# Shaping a minibinder for a HIT domain protein

The target is a HIT domain-containing protein, from a family named for its histidine triad motif. The binding site spans loops, strands and short helices, with a mix of hydrophobic and polar residues. The binder is a 92-residue helical miniprotein.

Target sequence: MVDDCIFCKIIAGDIPSSKVYEDEEILAFLDISQVTPGHTLVVPKKHARNLLEMDETATAQLFARVSKVAKKVEAATQAKGMNIISNMEEVSGQTVFHTHIHIIPRYSDQDELAISFTEHEPNFDQLATLADKIQNS

Starting binder: GGDDDDDRRRIEEMVERLKEFMEEIRELGRRDKEFAVFNTDLFTYAYWILYFYKLLKDDDDDDDRKFLLKFLKRALKAFKYHMERFERRLSQ

Here is the predicted structure of the unmutated complex.
């Protein structure tokens, strides 16, 4: 466990949490802030900074449990939909540097979570160039 | 560290500053809904820190206070970073 990680302290039981699922690899517990009712975090027990630091096996295990926990949250809350969010690095809003997946149940257009985008007209030459760059990275 | 009263005083000052930043971020979120994604992680961390602080008030040791100071420093830095970033965007 990393000594300066608050989620590691929660995993260890040093800080109590409202657990909704636990196995040998994964802990899921309610986010204390409750952006919407049922707002849940799914975390790997093995510390990693974020998804960019995790191998494929650990990532697959995490996302299988994210799906499982999301179904349990939907059934319990009767949510009409969900957002799944993982912030990677400070520029994307990551504040706790232990991989965590937010499950945020959605109920109406008056929920206190808003996601907006600025769209751009397509540039197909730039798309082809960027796709090549990503394939060859 | 050596002086428990100094550490506790420092922690209390940082907790109050964190609460002030939390209110400033809430105000920015009312003005710009794009904050919601960033607010989620920020408030997740802030509320867990405040809960840890509450748990330690009557039963803390030097190590716990050191953790709490580290958590508070990181949270205050993160709040300030995102406040400055979004204030720049709102001014455009």
């Amino acid at each position: 466990m990393v000594d300066d990680c608050i989620f590691c302290k929660i995993i260890a039981g040093d800080i109590p949490s409202s657990k909704v699922y636990e196995d040998e690899e994964i802990l899921a517990f309610l986010d204390i802030s409750q952006v919407t009712p049922g707002h849940t975090l799914v975390v790997p027990k093995k510390h990693a900074r974020n998804l960019l630091e995790m191998d494929e096996t650990a990532t697959a295990q995490l996302f299988a449990r994210v799906s499982k926990v999301a179904k349990k949250v939907e059934a319990a809350t009767q949510a009409k939909g969900m957002n799944i969010i993982s912030n990677m690095e400070e520029v994307s809003g990551q504040t706790v540097f232990h991989t965590h997946i937010h499950i945020i149940p959605r109920y109406s257009d008056q929920d206190e979570l808003a996601i907006s985008f600025t769209e751009h007209e397509p540039n197909f030459d730039q798309l082809a160039t960027l796709a090549d760059k990503i394939q060859n990275s | 560290g050596g002086d428990d009263d100094d550490d506790r005083r420092r922690i209390e000052e940082m907790v109050e500053r964190l609460k002030e930043f939390m209110e400033e971020i809430r105000e920015l979120g009312r003005r710009d809904k794009e904050f919601a994604v960033f607010n989620t992680d920020l408030f997740t961390y802030a509320y867990w820190i405040l809960y840890f602080y509450k748990l330690l008030k009557d039963d803390d040791d030097d190590d716990d206070r050191k953790f709490l100071l580290k958590f508070l420093k990181r949270a205050l830095k993160a709040f300030k970073y995102h406040m400055e970033r979004f204030e720049r965007r709102l001014s455009q």

Every structure and outcome here is a computer prediction, with nothing measured. Each variant makes a few swaps in the best design so far and is compared with it. The binder meets the target through its second and third helices.

## 1. Do I49L and Y51W strengthen or weaken the complex?

They are predicted to weaken it, and the variant has no reliable placement on the target. Originally, binder Y51 rests on target I15, P16 and I32, while binder I49 just grazes target I6. Tryptophan adds bulk and leucine moves a branch, but neither can be singled out. The starting design stays.

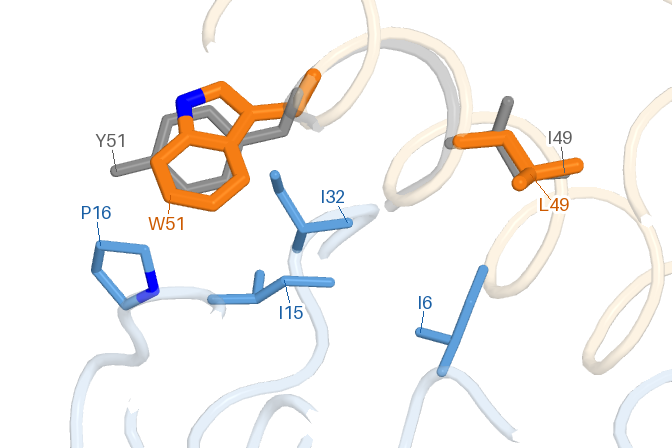
Y51W and I49L near target I6, I15, P16 and I32, with old side chains gray, new ones orange and target residues blue. Throughout, dashed lines are the polar contacts of just the one model drawn; the text follows the consensus of the predictions, so the two can differ.

## 2. What is the net effect of Y51W and F52Y?

Essentially none is predicted, so the starting design stays. Binder W51 keeps target P16 and I32 but loses I15, while binder Y52 covers target K9 and I15 as phenylalanine did. This patch appears to tolerate other aromatic rings, which casts some suspicion on I49L in the previous variant.

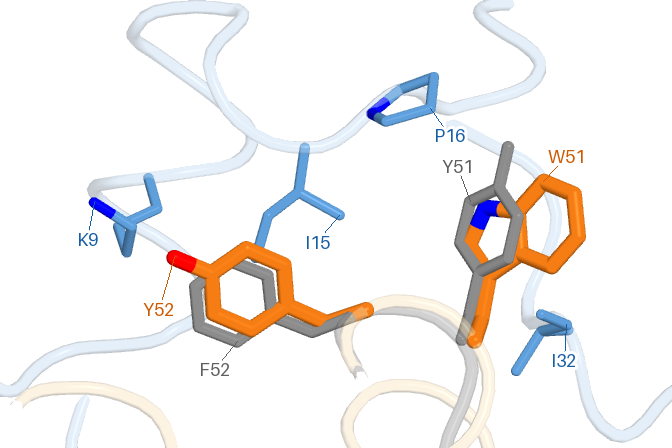
Y51W and F52Y beside target K9, I15, P16 and I32.

## 3. What happens to affinity with Y47L and Y51I?

Predicted affinity falls, and the binding geometry becomes uncertain. The binder's two tyrosines flank target I32, with Y47 also reaching target S33. Shorter, branched side chains may not cover that surface as broad rings do. Both swaps are dropped.

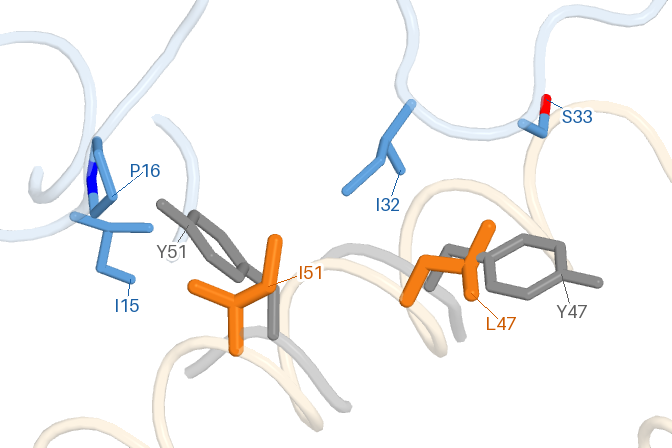
Y51I and Y47L beside target I15, P16, I32 and S33.

## 4. Would K33P, Y45E and H82Y give a firmer hold?

Yes, the predicted hold is firmer, and all three carry forward. Binder E45 gives up tyrosine's contact with target I6, but keeps T95 and V96 and adds a hydrogen bond to T95. Binder Y82 reaches farther than histidine, bonding to the target's E90 backbone and lying against G93 and T95. Binder P33 largely loses lysine's contact with target A114. The new hydrogen bonds plausibly help, though no single swap can take the credit.

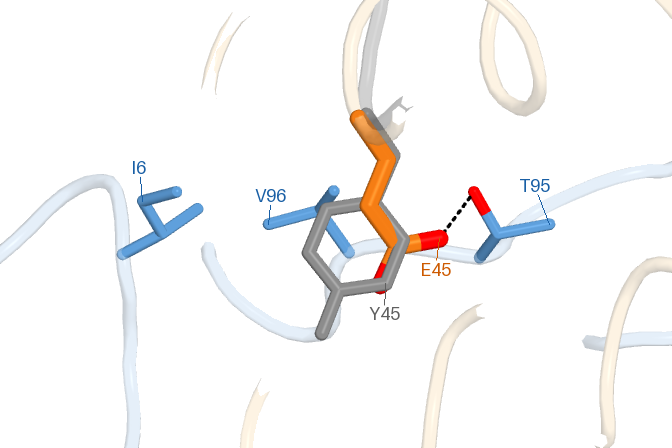
Y45E beside target I6, T95 and V96.

## 5. What should we expect from E34S and T40L?

Probably stronger binding, the model says, and both are kept. Binder T40 had been hydrogen bonding to target N87, whereas leucine nestles against I85, H102 and I104 on the target's strands. Burying this largely hydrophobic surface may outweigh the loss of some polar contacts, including the bond from binder D41 to target N87. Binder position 34 only skims target S116 either way.

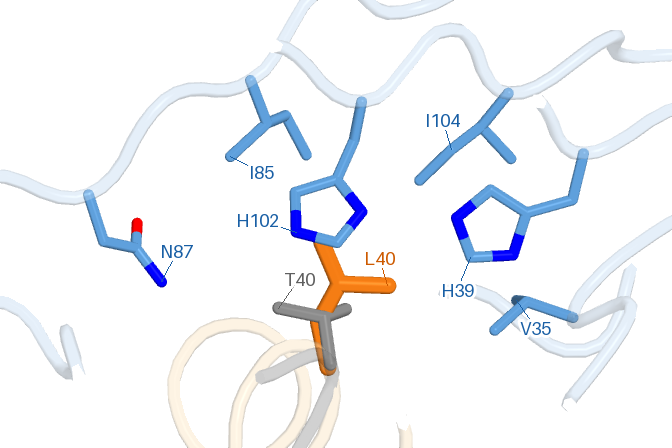
T40L among target V35, H39, I85, N87, H102 and I104.

## 6. Are I49Q and Y81M a step forward or backward?

They are a large step backward in predicted binding and are discarded. Binder I49 now sits against target I6, which polar glutamine hardly reaches. Binder Y81 has no lasting contact at this stage, and methionine only brushes target E90. Binder F71, R74 and A78 also lose contacts, so the swaps may unsettle the third helix.

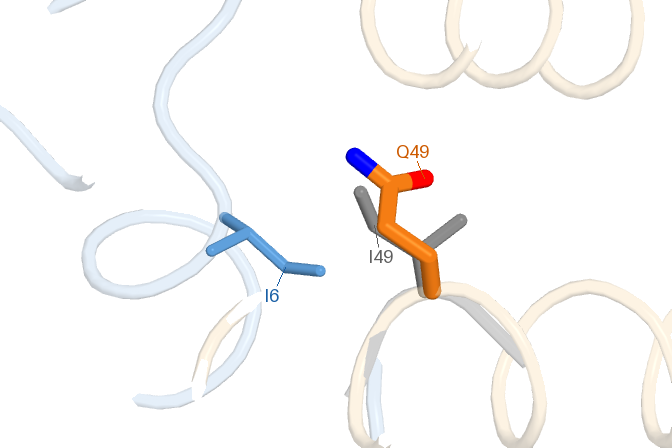
I49Q beside target I6.

## 7. Do D41N, L55F and Y82H strengthen or weaken the complex?

They weaken the modelled complex and are left behind. Binder D41 hydrogen bonds to target H100 and H102, but neutral asparagine keeps only H100 of the two. A carboxylate, with two accepting oxygens, may suit the histidine pair better. Meanwhile, binder F55 loses target I15, and histidine at binder position 82 gives up the bond to the target's E90 backbone.

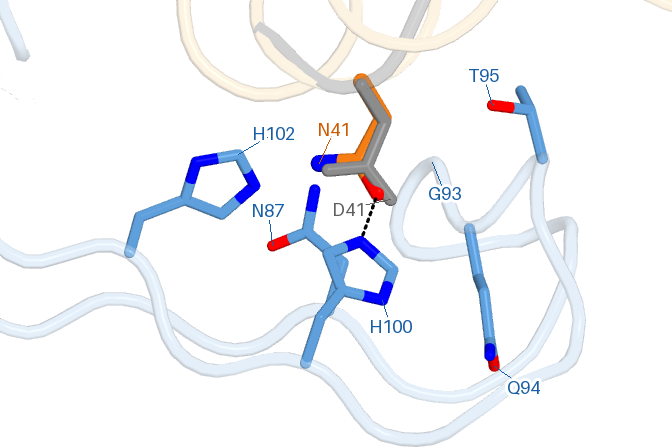
D41N among target N87, G93, Q94, T95, H100 and H102.

## 8. What is the net effect of A36L and Y51M?

The prediction is a large net loss, so neither stays. Binder M51 retains target P16 and I32 but loses I15. Tryptophan lost that contact too without an overall penalty, so it is an incomplete explanation. Binder position 36 remains marginal near target A114, yet its neighbors V37 and D41 lose contacts with target N87. The bulkier leucine may shift that end of the helix.

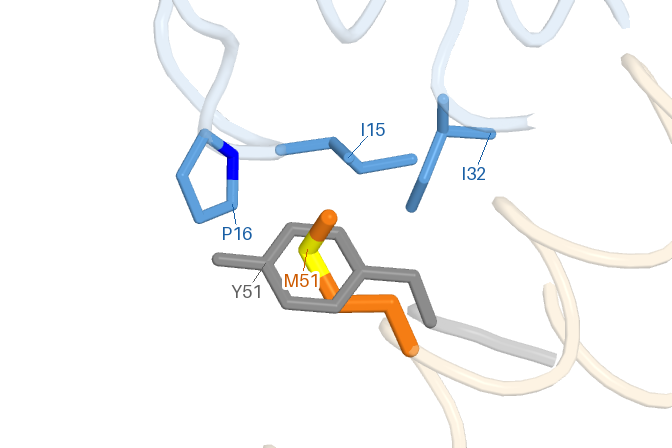
Y51M beside target I15, P16 and I32.

## 9. What happens to affinity with T44N and Y82K?

Predicted affinity drops sharply, and the model cannot settle on a bound arrangement. Binder T44 had fitted against target F7 and hydrogen bonded to D31. Asparagine is also polar, but differs in shape and lacks threonine's methyl group. Lysine removes the binder's ring from target G93 and T95. Either change could matter, and both are dropped.

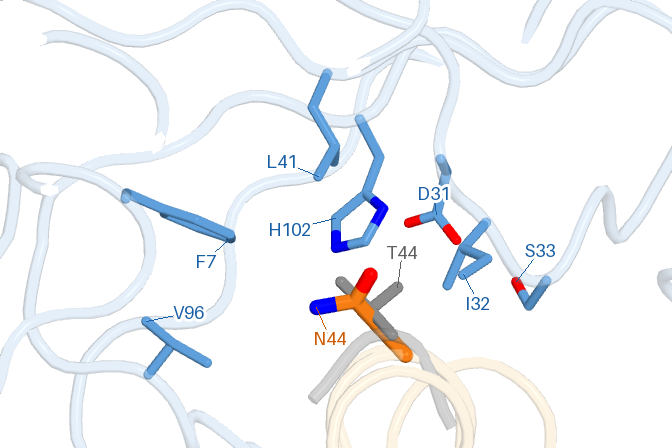
T44N among target F7, D31, I32, S33, L41, V96 and H102.

## 10. Would F38I and A75V give a firmer hold?

Yes, the model favors a firmer hold, and this becomes the best design so far. Binder F38 touched target S92 and G93, while isoleucine touches only G93. Binder position 75 makes no sustained target contact before or after. Binder D41 regains its hydrogen bond to target N87, perhaps because the helix seats better, but the swapped residues' own contacts do not explain the gain.

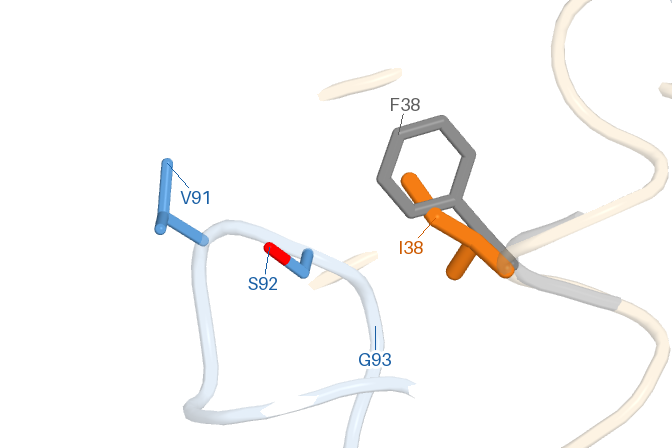
F38I beside target V91, S92 and G93.

## 11. What should we expect from Y51F, L68M and A78K?

Weaker binding is predicted, so none is kept. Binder F51 preserves tyrosine's contacts with target I15, P16 and I32, and binder position 68 stays off the interface. The clearer change is at binder position 78, where small alanine fits against target T95 and long, charged lysine finds no stable partner. The bond from binder D41 to target N87 also disappears.

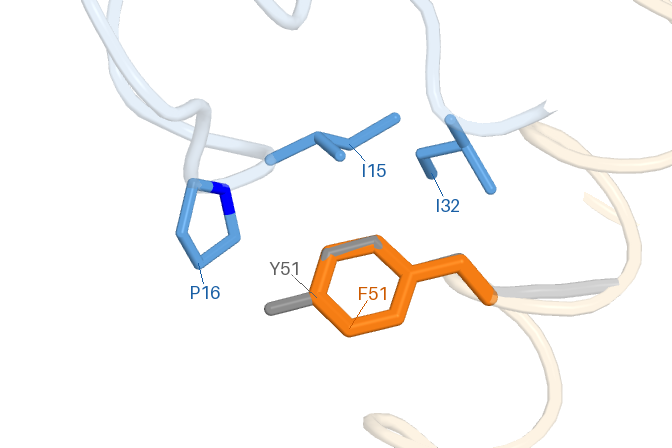
Y51F beside target I15, P16 and I32.

## 12. Are V37K, D41G and Y47F a step forward or backward?

They are a large predicted step backward, with no trustworthy bound structure, and are discarded. Glycine removes the binder side chain that bonds to target N87, H100 and H102, and it also tends to destabilize helices. That makes D41G the leading suspect. However, V37K also puts a charge near target N87, and Y47F removes a hydroxyl from the ring beside target I32 and S33.

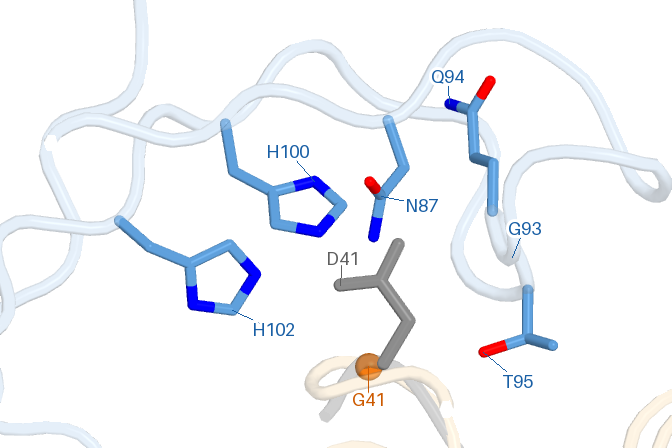
D41G among target N87, G93, Q94, T95, H100 and H102.

## 13. Do G29V and I38R strengthen or weaken the complex?

They greatly weaken the predicted complex and are dropped. Binder position 29, in the first helix, has no regular target contact in either form. Arginine trades binder I38's fit against target G93 for glancing contacts with V91, S92 and G93, and binder D41 loses target N87. A long, charged side chain seems poorly suited here.

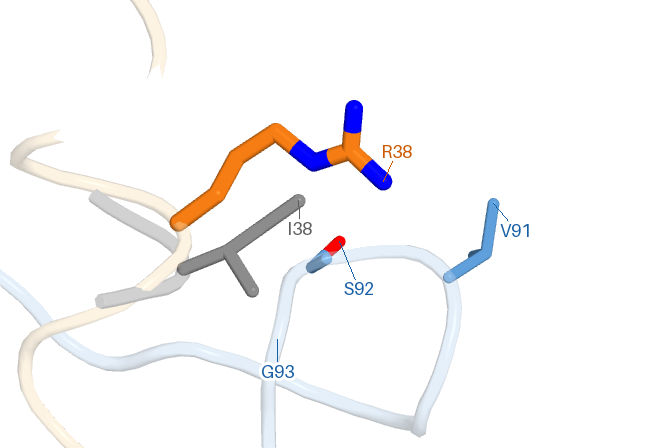
I38R beside target V91, S92 and G93.

## 14. What is the net effect of I38Q, L42F and F67E?

The model predicts a net loss, and nothing carries forward. Binder Q38 only grazes target G93 and its surroundings, and binder F42 loses leucine's close fit on target T95. Binder E67 gives up phenylalanine's contacts with target D3 and K9, possibly repelled by the acidic D3. All three positions loosen, so the cost cannot be apportioned.

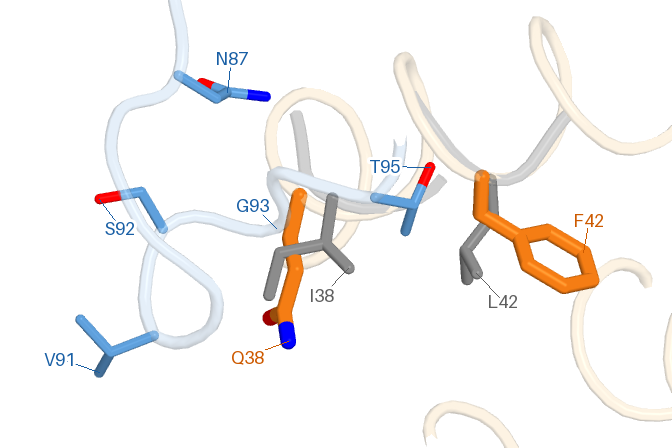
I38Q and L42F beside target N87, V91, S92, G93 and T95.

## 15. What happens to affinity with T44V, I49F and F71M?

Predicted affinity falls steeply, and the swaps are discarded. Binder V44 resembles threonine in shape and touches target F7, but has no hydroxyl for target D31. Binder W48 bonds to D31 instead, apparently without making up for the losses. Binder M71 retains only target I6, where phenylalanine also covered D4, C5 and K9. Binder position 49 scarcely reaches I6 with either side chain.

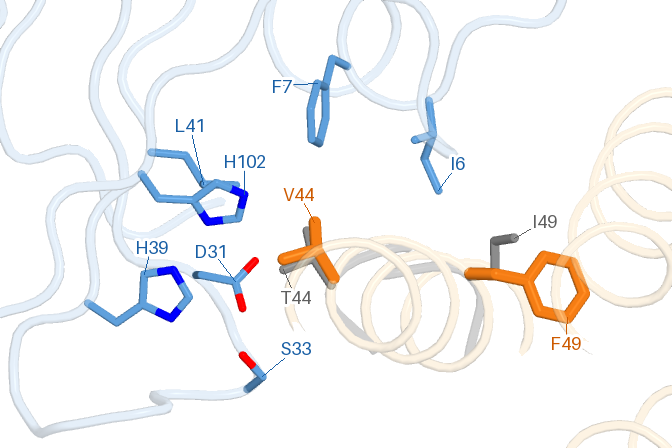
T44V and I49F among target I6, F7, D31, S33, H39, L41 and H102.

## 16. Would R74A and A78K give a firmer hold?

No, the predicted hold is looser, so neither stays. Alanine cannot replace the hydrogen bond from binder R74 to the target's D4 backbone. Binder K78 does reach target T95 this time, even bonding to its backbone, but binder D41 again loses its bond to target N87. The one new bond seems not to repay the two lost.

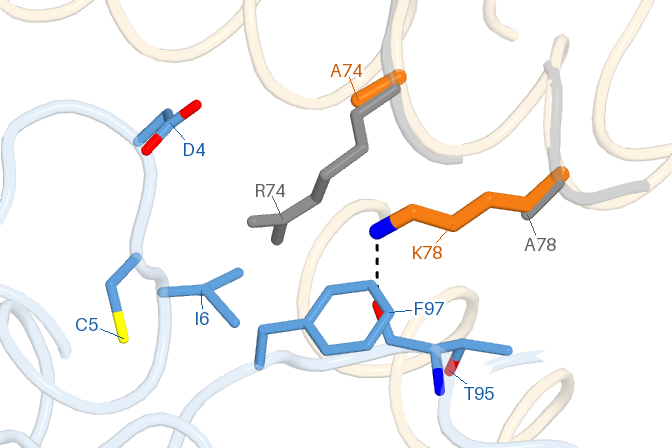
A78K and R74A near target D4, C5, I6, T95 and F97.

## 17. What should we expect from A36S and I38R?

Much weaker binding is predicted, and both are dropped. Binder S36 adds a hydrogen bond to the target's A114 backbone, but binder R38 again sits loosely over target V91, S92 and G93. Binder D41 and R85 lose their bonds to target N87 and V91, respectively. Two large losses with different partner swaps point toward the arginine.

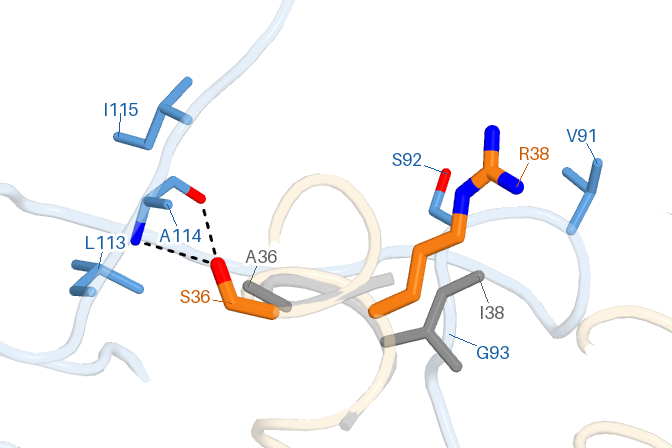
I38R and A36S near target V91, S92, G93, L113, A114 and I115.

## 18. Are A78K and R88A a step forward or backward?

They are a step backward in predicted binding and are not kept. Binder position 88 has no consistent target contact either way. Binder K78 touches target T95, as alanine does, but the bond from binder D41 to target N87 breaks. That happens in every variant containing A78K, suggesting that lysine disturbs the neighboring polar network.

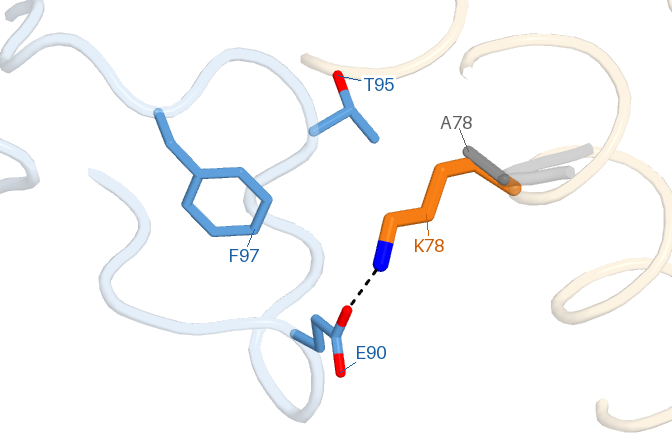
A78K near target E90, T95 and F97.

## The best design

Variant 10 is the overall best, carrying K33P, E34S, F38I, T40L, Y45E, A75V and H82Y. It is predicted to bind far better than the starting design, with a confidently modelled interface.

Final binder: GGDDDDDRRRIEEMVERLKEFMEEIRELGRRDPSFAVINLDLFTEAYWILYFYKLLKDDDDDDDRKFLLKFLKRVLKAFKYYMERFERRLSQ

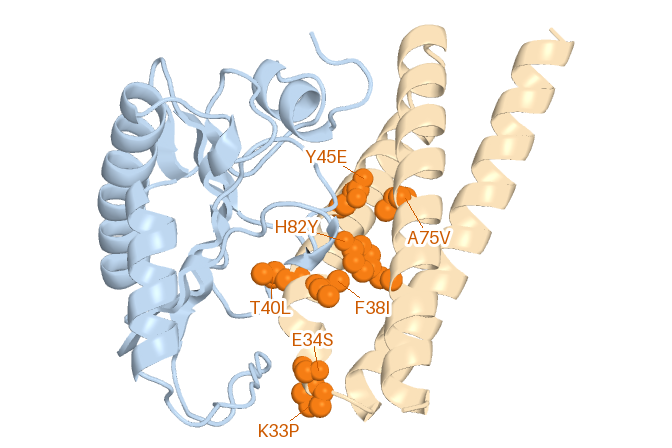
The final complex, with the target pale blue, the binder pale orange and side chains that differ from the start as orange spheres.

## What this target wants

Because the swaps came in groups, preferences at single positions are inferences. The predictions favor a polar center on the binder's second helix: aspartate at 41 for target N87, H100 and H102, threonine at 44 for target D31, and glutamate at 45 for target T95.

Around that center, they favor hydrophobic side chains. Binder L40 covers target I85, H102 and I104, while binder I38 and L42 rest on target G93 and T95. Binder Y47, W48, Y51 and F52 spread aromatic rings over the patch around target I15 and I32, with binder L55 at its edge. W48 is never swapped, so its importance rests on its contacts alone.

On the third helix, the predictions favor phenylalanines at 67 and 71 against the target's N-terminal region, and a small alanine at 78. Binder R74, Y82 and R85 supply hydrogen bonds to the target's backbone.

The changes they suggest avoiding are long polar or charged side chains at binder position 38, lysine at 78, loss of the ring at 51, and replacement of D41, T44 or I49.